Antibody mutations at a charged site on a DUF771 domain-containing protein

This site on the DUF771 domain-containing protein is rich in arginine, lysine and glutamate, spread across helices and loops. Such long, charged side chains are comfortable in water, so a binder must compensate them for the water it displaces.

Target sequence: METTLKINPEITITLPEDKVIVDRSEYEQLKREADYRGLWDVTELKNRYHRDKEWFKRNVFSPYERELRDRIVMYPHGGKSSYLCKPIPFDDFVQSHFPEISKRAEK

Starting antibody Fv: VH: QVQLVQSGAEVKKPGASVKVSCKAFGYTDTNVFIHWVRQAPGQGLEWVGWIFISDGDTNYAQKFQGRVTMTRDTSISTAYMELSRLRSDDTAVYYCARTAPGLPSGAGFAYWGQGTMVTVSS VL: DIQMTQSPSSVSASVGDRVTIACRASQSVDFHVNWYQQRPGKAPQLLIYAADDLASGVPSRFSGSGSGTDFTLTINSLQPEDFATYYCQQAHGLSDTFGGGTKLEIK

Predicted structure:
């Protein structure tokens, strides 16, 4: 019969200079922000929201132009230019106005 | 329930300036446009401009460009409209107004201040 | 500048009548037209926004219609409290314009 001895040593672990300890919630937030770099064009909007340019024009870009233009969204200047959205502020905007956007979209 | 309360009536001489305040109660979100609308005695409504409270951005009707300045103080939930080089035809009631929370800024003014009478006379 | 031409400038009617007020924009304003009621000595009150949406607490006898340049406010079955001045407003783009007003008087 083997005898087992349990001990509770004090252990010091030195963190390498290029490592840090962060909360999981902080890590997930930073990871989300890294995923949302750059500007979203209408192709990206279709991929993320499953709605095309005309849906966004009718239900978001036109009704909320005063809120969005030059703050969150670069509006097209001419025929070849497109809408360009700041990712995080635009997603936050759509989510916060979702009830009214949805109501308008059903008309 | 949103409420807008304006400063009291003003009497001014031609060439002077007037500054009207508009204090908001019952809603503290700074993502709001405060509009200014005036009405001369016996006349219709005339849009003066708006200020976006969050960043202080403004847009003025061309008629008032160069004479009107809109500012705000978010710490006391107050917007201001200052009109300079006053003329007798600037005599009017000046209203501040805003849309209902959650609606786009173009969805009409659900909330109005009580109005501020500005009288310009020699 | 977008001009809003409102007609008629005044109308006389009786309780129970149906009244129609028209507003024409000098260029397309899409659906961005609002309607207000103003009683003497009072601030205006919103009736209709986005051409045809009833504002909160507004009786169903009020209705709006139109898009582009031609807009209409209709009051079915006038009540004594409806005798007031009515204004249209365009809110297209970054600037607003009011119509000249329509005074609705008791016959």
């Amino acid at each position: 019969m083997e005898t087992t001895l349990k001990i509770n040593p004090e252990i010091t672990i030195t963190l390498p200079e290029d490592k840090v300890i962060v909360d999981r919630s902080e890590y997930e937030q930073l990871k989300r922000e890294a995923d949302y770099r750059g500007l979203w064009d209408v192709t990206e909007l279709k991929n993320r929201y499953h709605r095309d340019k005309e849906w966004f024009k009718r239900n978001v870009f036109s009704p909320y132009e005063r809120e969005l233009r030059d703050r969150i969204v670069m509006y097209p200047h001419g025929g070849k230019s497109s809408y360009l959205c700041k990712p995080i502020p635009f997603d936050d905007f759509v989510q916060s106005h979702f009830p009214e956007i949805s109501k308008r979209a059903e008309k | 329930q949103v409420q807008l309360v304006q400063s009291g009536a003003e009497v001014k001489k031609p060439g002077a300036s007037v500054k009207v305040s508009c204090k908001a109660f019952g809603y503290t979100d700074t993502n709001v446009f405060i509009h200014w609308v005036r009405q001369a005695p016996g006349q219709g409504l005339e849009w003066v401009g708006w200020i976006f409270i969050s960043d202080g951005d403004t847009n003025y009707a061309q008629k008032f460009q160069g004479r009107v300045t809109m500012t705000r103080d978010t710490s006391i939930s107050t917007a201001y409209m200052e009109l300079s080089r006053l003329r007798s035809d600037d005599t009017a009631v000046y209203y501040c107004a805003r849309t209902a929370p959650g609606l786009p800024s173009g969805a009409g003014f659900a909330y109005w201040g009580q109005g501020t009478m500005v009288t310009v006379s020699s | 500048d977008i001009q809003m031409t409102q007609s008629p400038s005044s109308v006389s009617a009786s309780v129970g009548d149906r009244v129609t007020i028209a507003c024409r924009a000098s260029q397309s304003v899409d659906f961005h037209v609002n309607w207000y009621q103003q009683r003497p000595g009072k601030a205006p009150q919103l009736l209709i926004y986005a051409a045809d949406d009833l504002a909160s607490g507004v009786p169903s006898r009020f209705s709006g219609s139109g898009s582009g340049t031609d807009f209409t406010l209709t009051i079915n079955s006038l009540q004594p409290e409806d005798f007031a001045t009515y204004y249209c407003q365009q809110a297209h783009g970054l600037s607003d314009t009011f119509g000249g007003g329509t005074k609705l008087e008791i016959k």

All structures and outcomes here are computed, not measured. Antibody residues are marked heavy or light and numbered sequentially along each chain; residues with no chain label belong to the target.

The starting design is the first lead. Its light CDR3 loop gathers around R66, while heavy CDR3 lies against P63, Y64, E67 and E100. Aspartates in heavy and light CDR2 pair with R71 and K107, respectively.

1. Q: Light L94 rests against R66. What does light L94K do? A: The mutation is predicted to be neutral and is not kept. The lysine only grazes R66, and the backbone of heavy G102 gains a hydrogen bond to Y64. The leucine's contact may be dispensable, or the new bond may offset its loss.

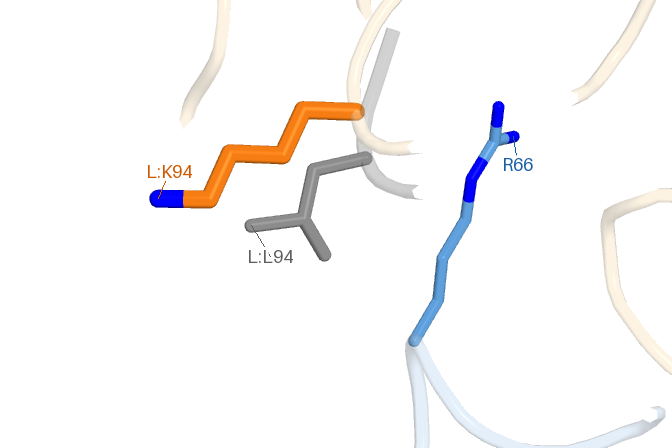
Light L94K beside R66, with the old side chain gray, the new one orange and target residues blue. These views use one predicted model apiece and draw its polar contacts as dashes; the discussion ignores those that don't recur across predictions.

2. Q: Light H32 sits against S62. How does light H32L fare? A: Computed binding is essentially unchanged, so the current lead stays. The leucine leans on P63 instead, apparently trading one contact for another of similar worth, and heavy S105 adds a hydrogen bond to E67.

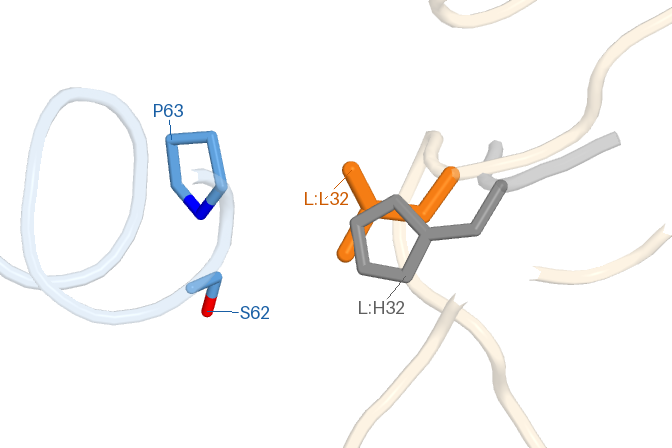
Light H32L with S62 and P63.

3. Q: Heavy S105, in CDR3, hydrogen-bonds to E67 through its backbone. What follows from heavy S105E? A: Computed binding goes down. The variant cannot be placed reliably on the target, so the cause is uncertain, but a longer, acidic side chain could crowd the site and repel E67.

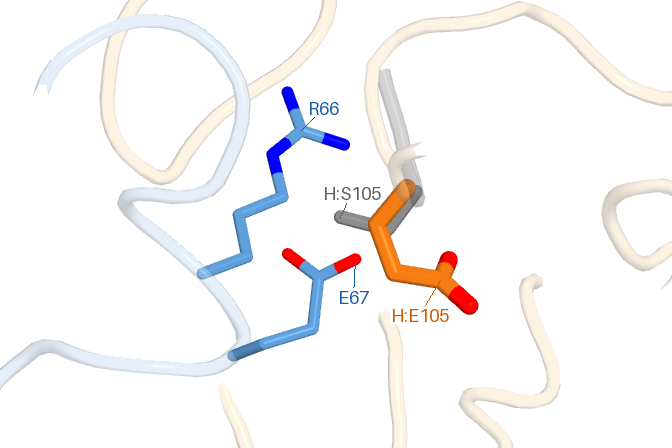
Heavy S105E near R66 and E67.

4. Q: The backbone of light A91 hydrogen-bonds to R66. What about light A91Q? A: This is predicted to be deleterious, and no dependable binding arrangement emerges. Glutamine may be too bulky for the place where light CDR3 closes around the arginine.

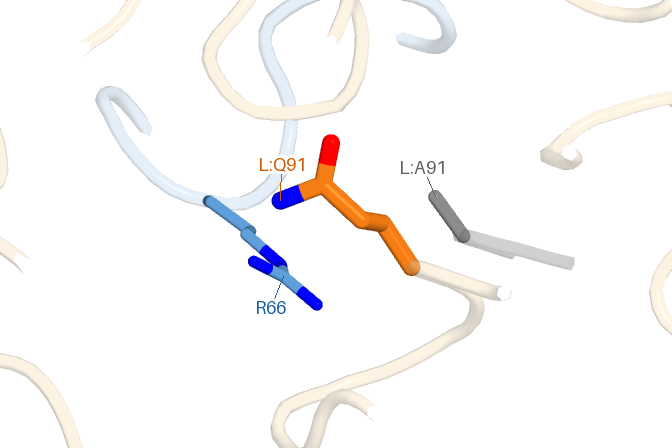
Light A91Q beside R66.

5. Q: Heavy S105I puts a branched hydrocarbon at the position whose backbone bonds to E67. What happens? A: Computed binding goes down sharply, and the antibody's placement is uncertain. Since uncharged isoleucine also does poorly, size or loss of the serine hydroxyl seems a better explanation than charge alone.

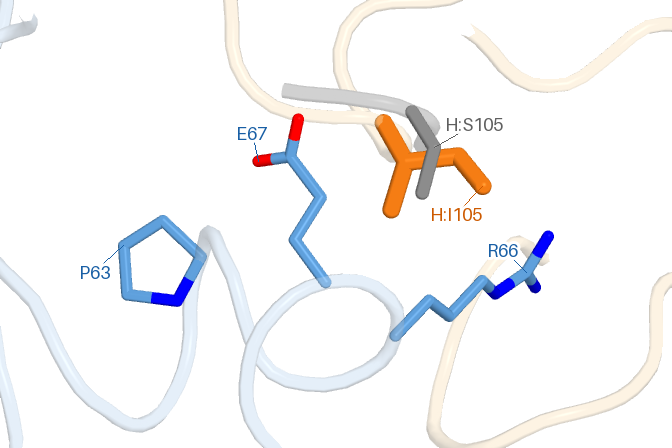
Heavy S105I with P63, R66 and E67.

6. Q: Neither heavy I34 in CDR1 nor heavy T99 in CDR3 consistently touches the target. What do heavy I34S and T99G do together? A: The pair is predicted to be neutral and is left behind. Both positions remain out of steady contact, which may explain the tolerance, although heavy S105 gains a hydrogen bond to E67.

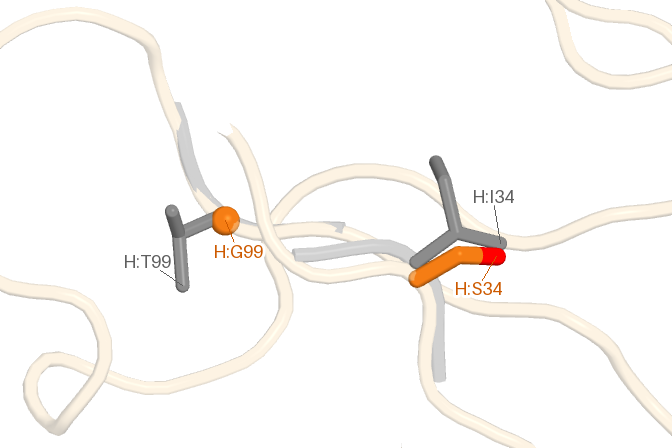
Heavy I34S and T99G, with no target residue near enough to draw.

7. Q: Heavy G106 has no lasting target contact, and light D30 just brushes S62. What comes of heavy G106S with light D30E? A: Computed binding goes up, and this variant becomes the current lead. Heavy S106 hydrogen-bonds to the P63 backbone, light E30 to S62, and heavy S105 adds a bond to E67. The new hydroxyl and the longer acid plausibly bring polar groups within reach, but their contributions cannot be separated.

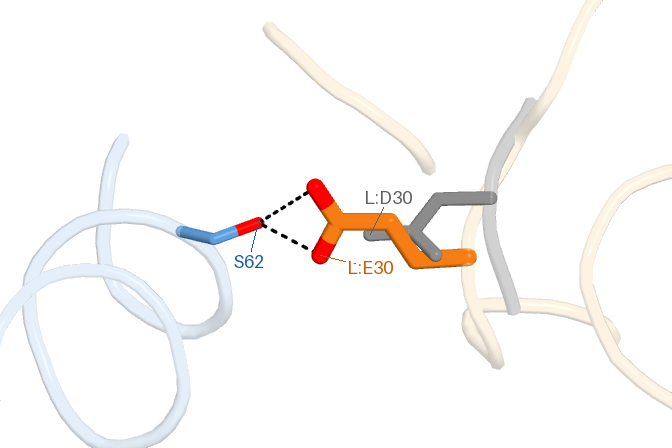
Light D30E beside S62.

8. Q: Light H32 still lies against S62. What does light H32L do in this background? A: Here it is predicted to be beneficial and is carried forward. Leucine keeps the S62 contact, light E30 gains a salt bridge to K57, and light L94 loses contact with E65. The same mutation was neutral earlier, so its value seems to depend on its surroundings, perhaps on the longer acid at light position 30.

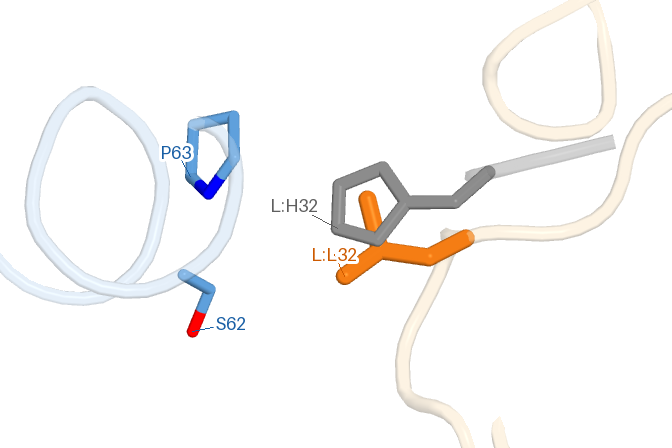
Light H32L next to S62 and P63.

9. Q: Light A91 and light S95 both offer backbone hydrogen bonds to R66. How do light A91F and S95T fare together? A: They are predicted to be strongly deleterious. Those bonds survive, but heavy P104 loses its packing against P63. Bulk at light position 91 may disturb the neighboring loop, consistent with the glutamine variant, though the threonine could share the blame.

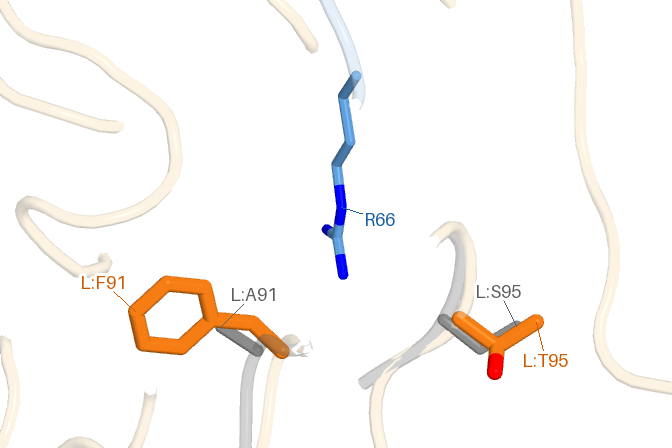
Light A91F and S95T around R66.

10. Q: In the current lead, light F31 rests on R58 and light D52 forms a salt bridge with K107. What is the effect of light F31K plus D52Y? A: Computed binding goes down. The lysine merely skims R104, and the tyrosine finds no stable partner. Lost aromatic packing, a lost charge pair and a positive charge placed near arginines could each contribute.

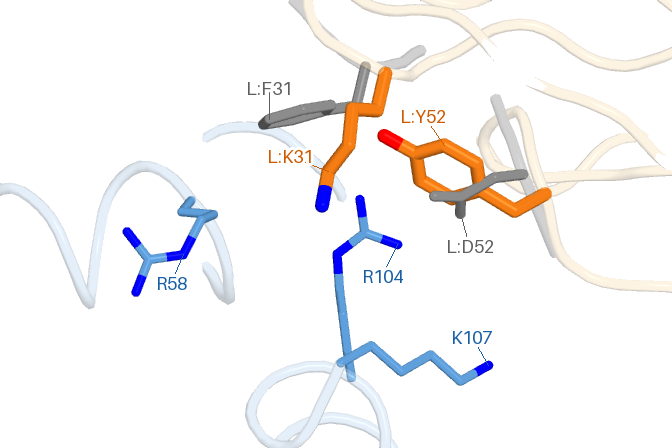
Light F31K and D52Y with R58, R104 and K107.

11. Q: The ring of heavy F33, in CDR1, lies against R66 and E67. What does heavy F33D bring? A: The mutation is predicted to be deleterious. Aspartate hardly reaches R66 and gives up the E67 contact. An opposite charge apparently cannot replace a broad surface against this arginine.

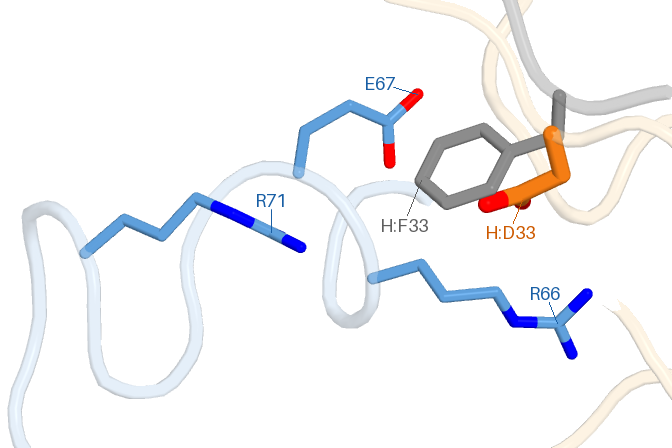
Heavy F33D with R66, E67 and R71.

12. Q: Light E30 pairs with K57 and hydrogen-bonds to S62, while light L94 touches R66 and R69. What happens with light E30D and L94Y? A: Together they send computed binding down. Tyrosine keeps the packing and adds a hydrogen bond to the R69 backbone; aspartate holds S62 but loses K57. Packing also disappears between heavy S105 and R66, heavy S106 and P63, and light L32 and S62. This wider loosening probably outweighs the new bond, and either mutation could cause it.

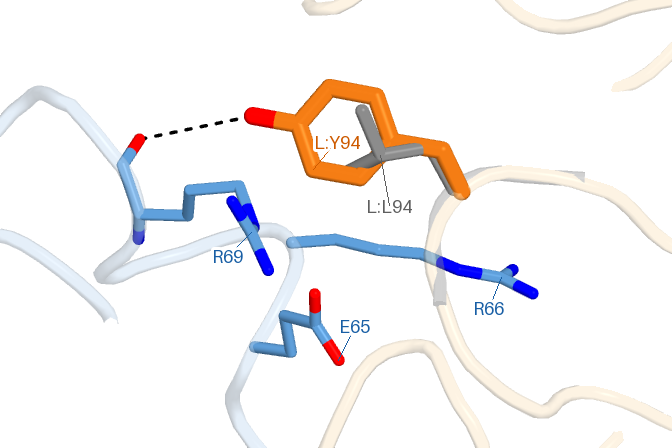
Light L94Y with E65, R66 and R69.

13. Q: Light F31Y adds a hydroxyl to the CDR1 ring that lies on R58. What results? A: Computed binding goes up, and the mutation joins the current lead. Tyrosine hydrogen-bonds to the R58 backbone and lies against both R58 and R104. Heavy P104 gains contact with E100, although light E30 loses its K57 salt bridge. The likely advantage is a polar anchor added without sacrificing the ring.

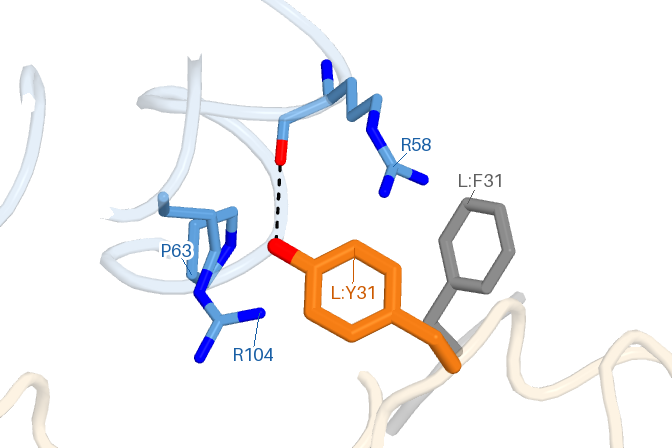
Light F31Y with R58, P63 and R104.

14. Q: Light D96, in CDR3, makes a salt bridge with R66. How does light D96S compare? A: Computed binding goes down steeply, with no trustworthy model of the complex. Serine cannot balance the arginine's charge, which suggests that the surrounding backbone hydrogen bonds are not enough alone.

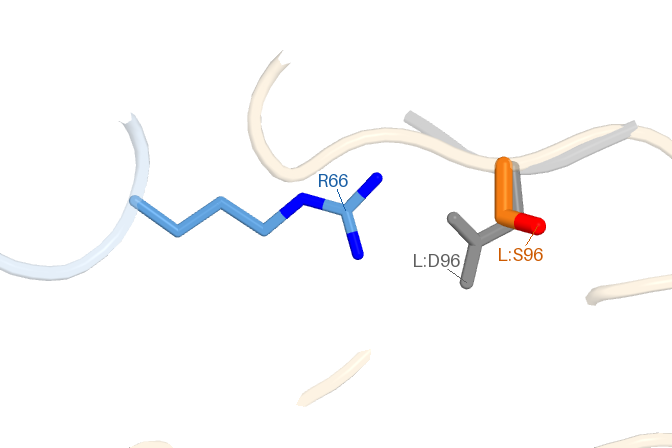
Light D96S beside R66, with the variant overlaid on the earlier design's pose.

15. Q: Heavy S105 now nestles against R66 and bonds to E67 through both backbone and side chain. What does heavy S105W do? A: It is predicted to be highly deleterious, and the bound arrangement is unresolved. Like glutamate and isoleucine, tryptophan is larger than serine and lacks its hydroxyl, so it probably fits this polar niche poorly.

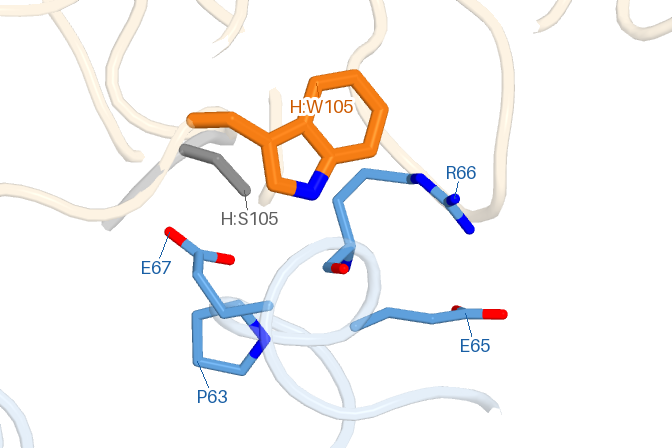
Heavy S105W with P63, E65, R66 and E67.

16. Q: Heavy F33 covers R66 and E67, and the light S95 backbone bonds to R66. What about heavy F33N with light S95D? A: Computed binding goes down. Light D95 preserves the backbone bond, but the asparagine scarcely meets R66, and heavy P104 loses contact with E100. Removing the ring is the likelier cause, given heavy F33D, though this variant does not isolate it.

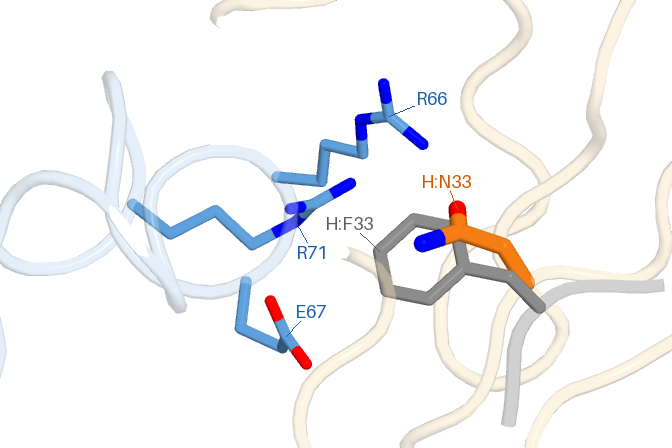
Heavy F33N with R66, E67 and R71.

The best design overall is variant 13, which carries heavy G106S and light D30E, F31Y and H32L. Its predicted binding is far better than that of the start, and its interface is modelled with confidence.

Final sequence: VH: QVQLVQSGAEVKKPGASVKVSCKAFGYTDTNVFIHWVRQAPGQGLEWVGWIFISDGDTNYAQKFQGRVTMTRDTSISTAYMELSRLRSDDTAVYYCARTAPGLPSSAGFAYWGQGTMVTVSS VL: DIQMTQSPSSVSASVGDRVTIACRASQSVEYLVNWYQQRPGKAPQLLIYAADDLASGVPSRFSGSGSGTDFTLTINSLQPEDFATYYCQQAHGLSDTFGGGTKLEIK

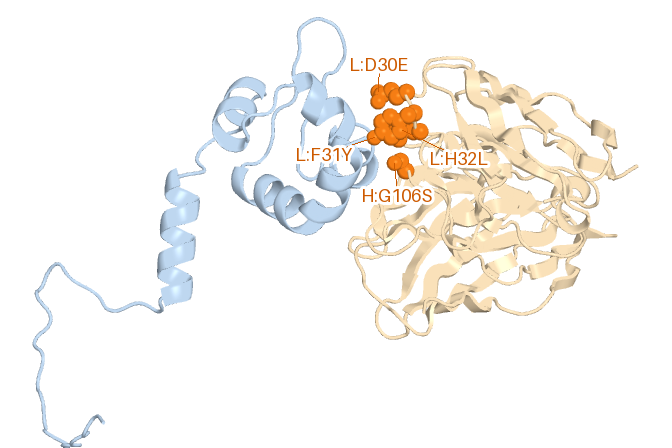
The whole final complex, with the target pale blue, the antibody pale orange and side chains that differ from the start as orange spheres.

The predictions favor a binder built around R66: an acid at light 96, backbone hydrogen bonds from light 91, 93 and 95, and an aromatic ring at heavy 33, with heavy W50 alongside. They favor a small residue at light 91 and serine at heavy 105, facing E67. Along R58, S62 and P63, the preferred combination is light E30, Y31 and L32 with heavy S106, whose effects appear partly interdependent. Heavy D55 and D57 pair with R71, light D52 and D53 pair with K107, and heavy F52, L103 and P104 supply packing, though none of these is tested alone.

The predictions argue against enlarging heavy 105 or light 91, removing the charge at light 96, or replacing the heavy 33 ring with a short polar side chain. They also disfavor giving up the light 31 ring and the light 52 acid together. On this charged surface, they reward close fit and aromatic packing against arginine as well as opposite charge.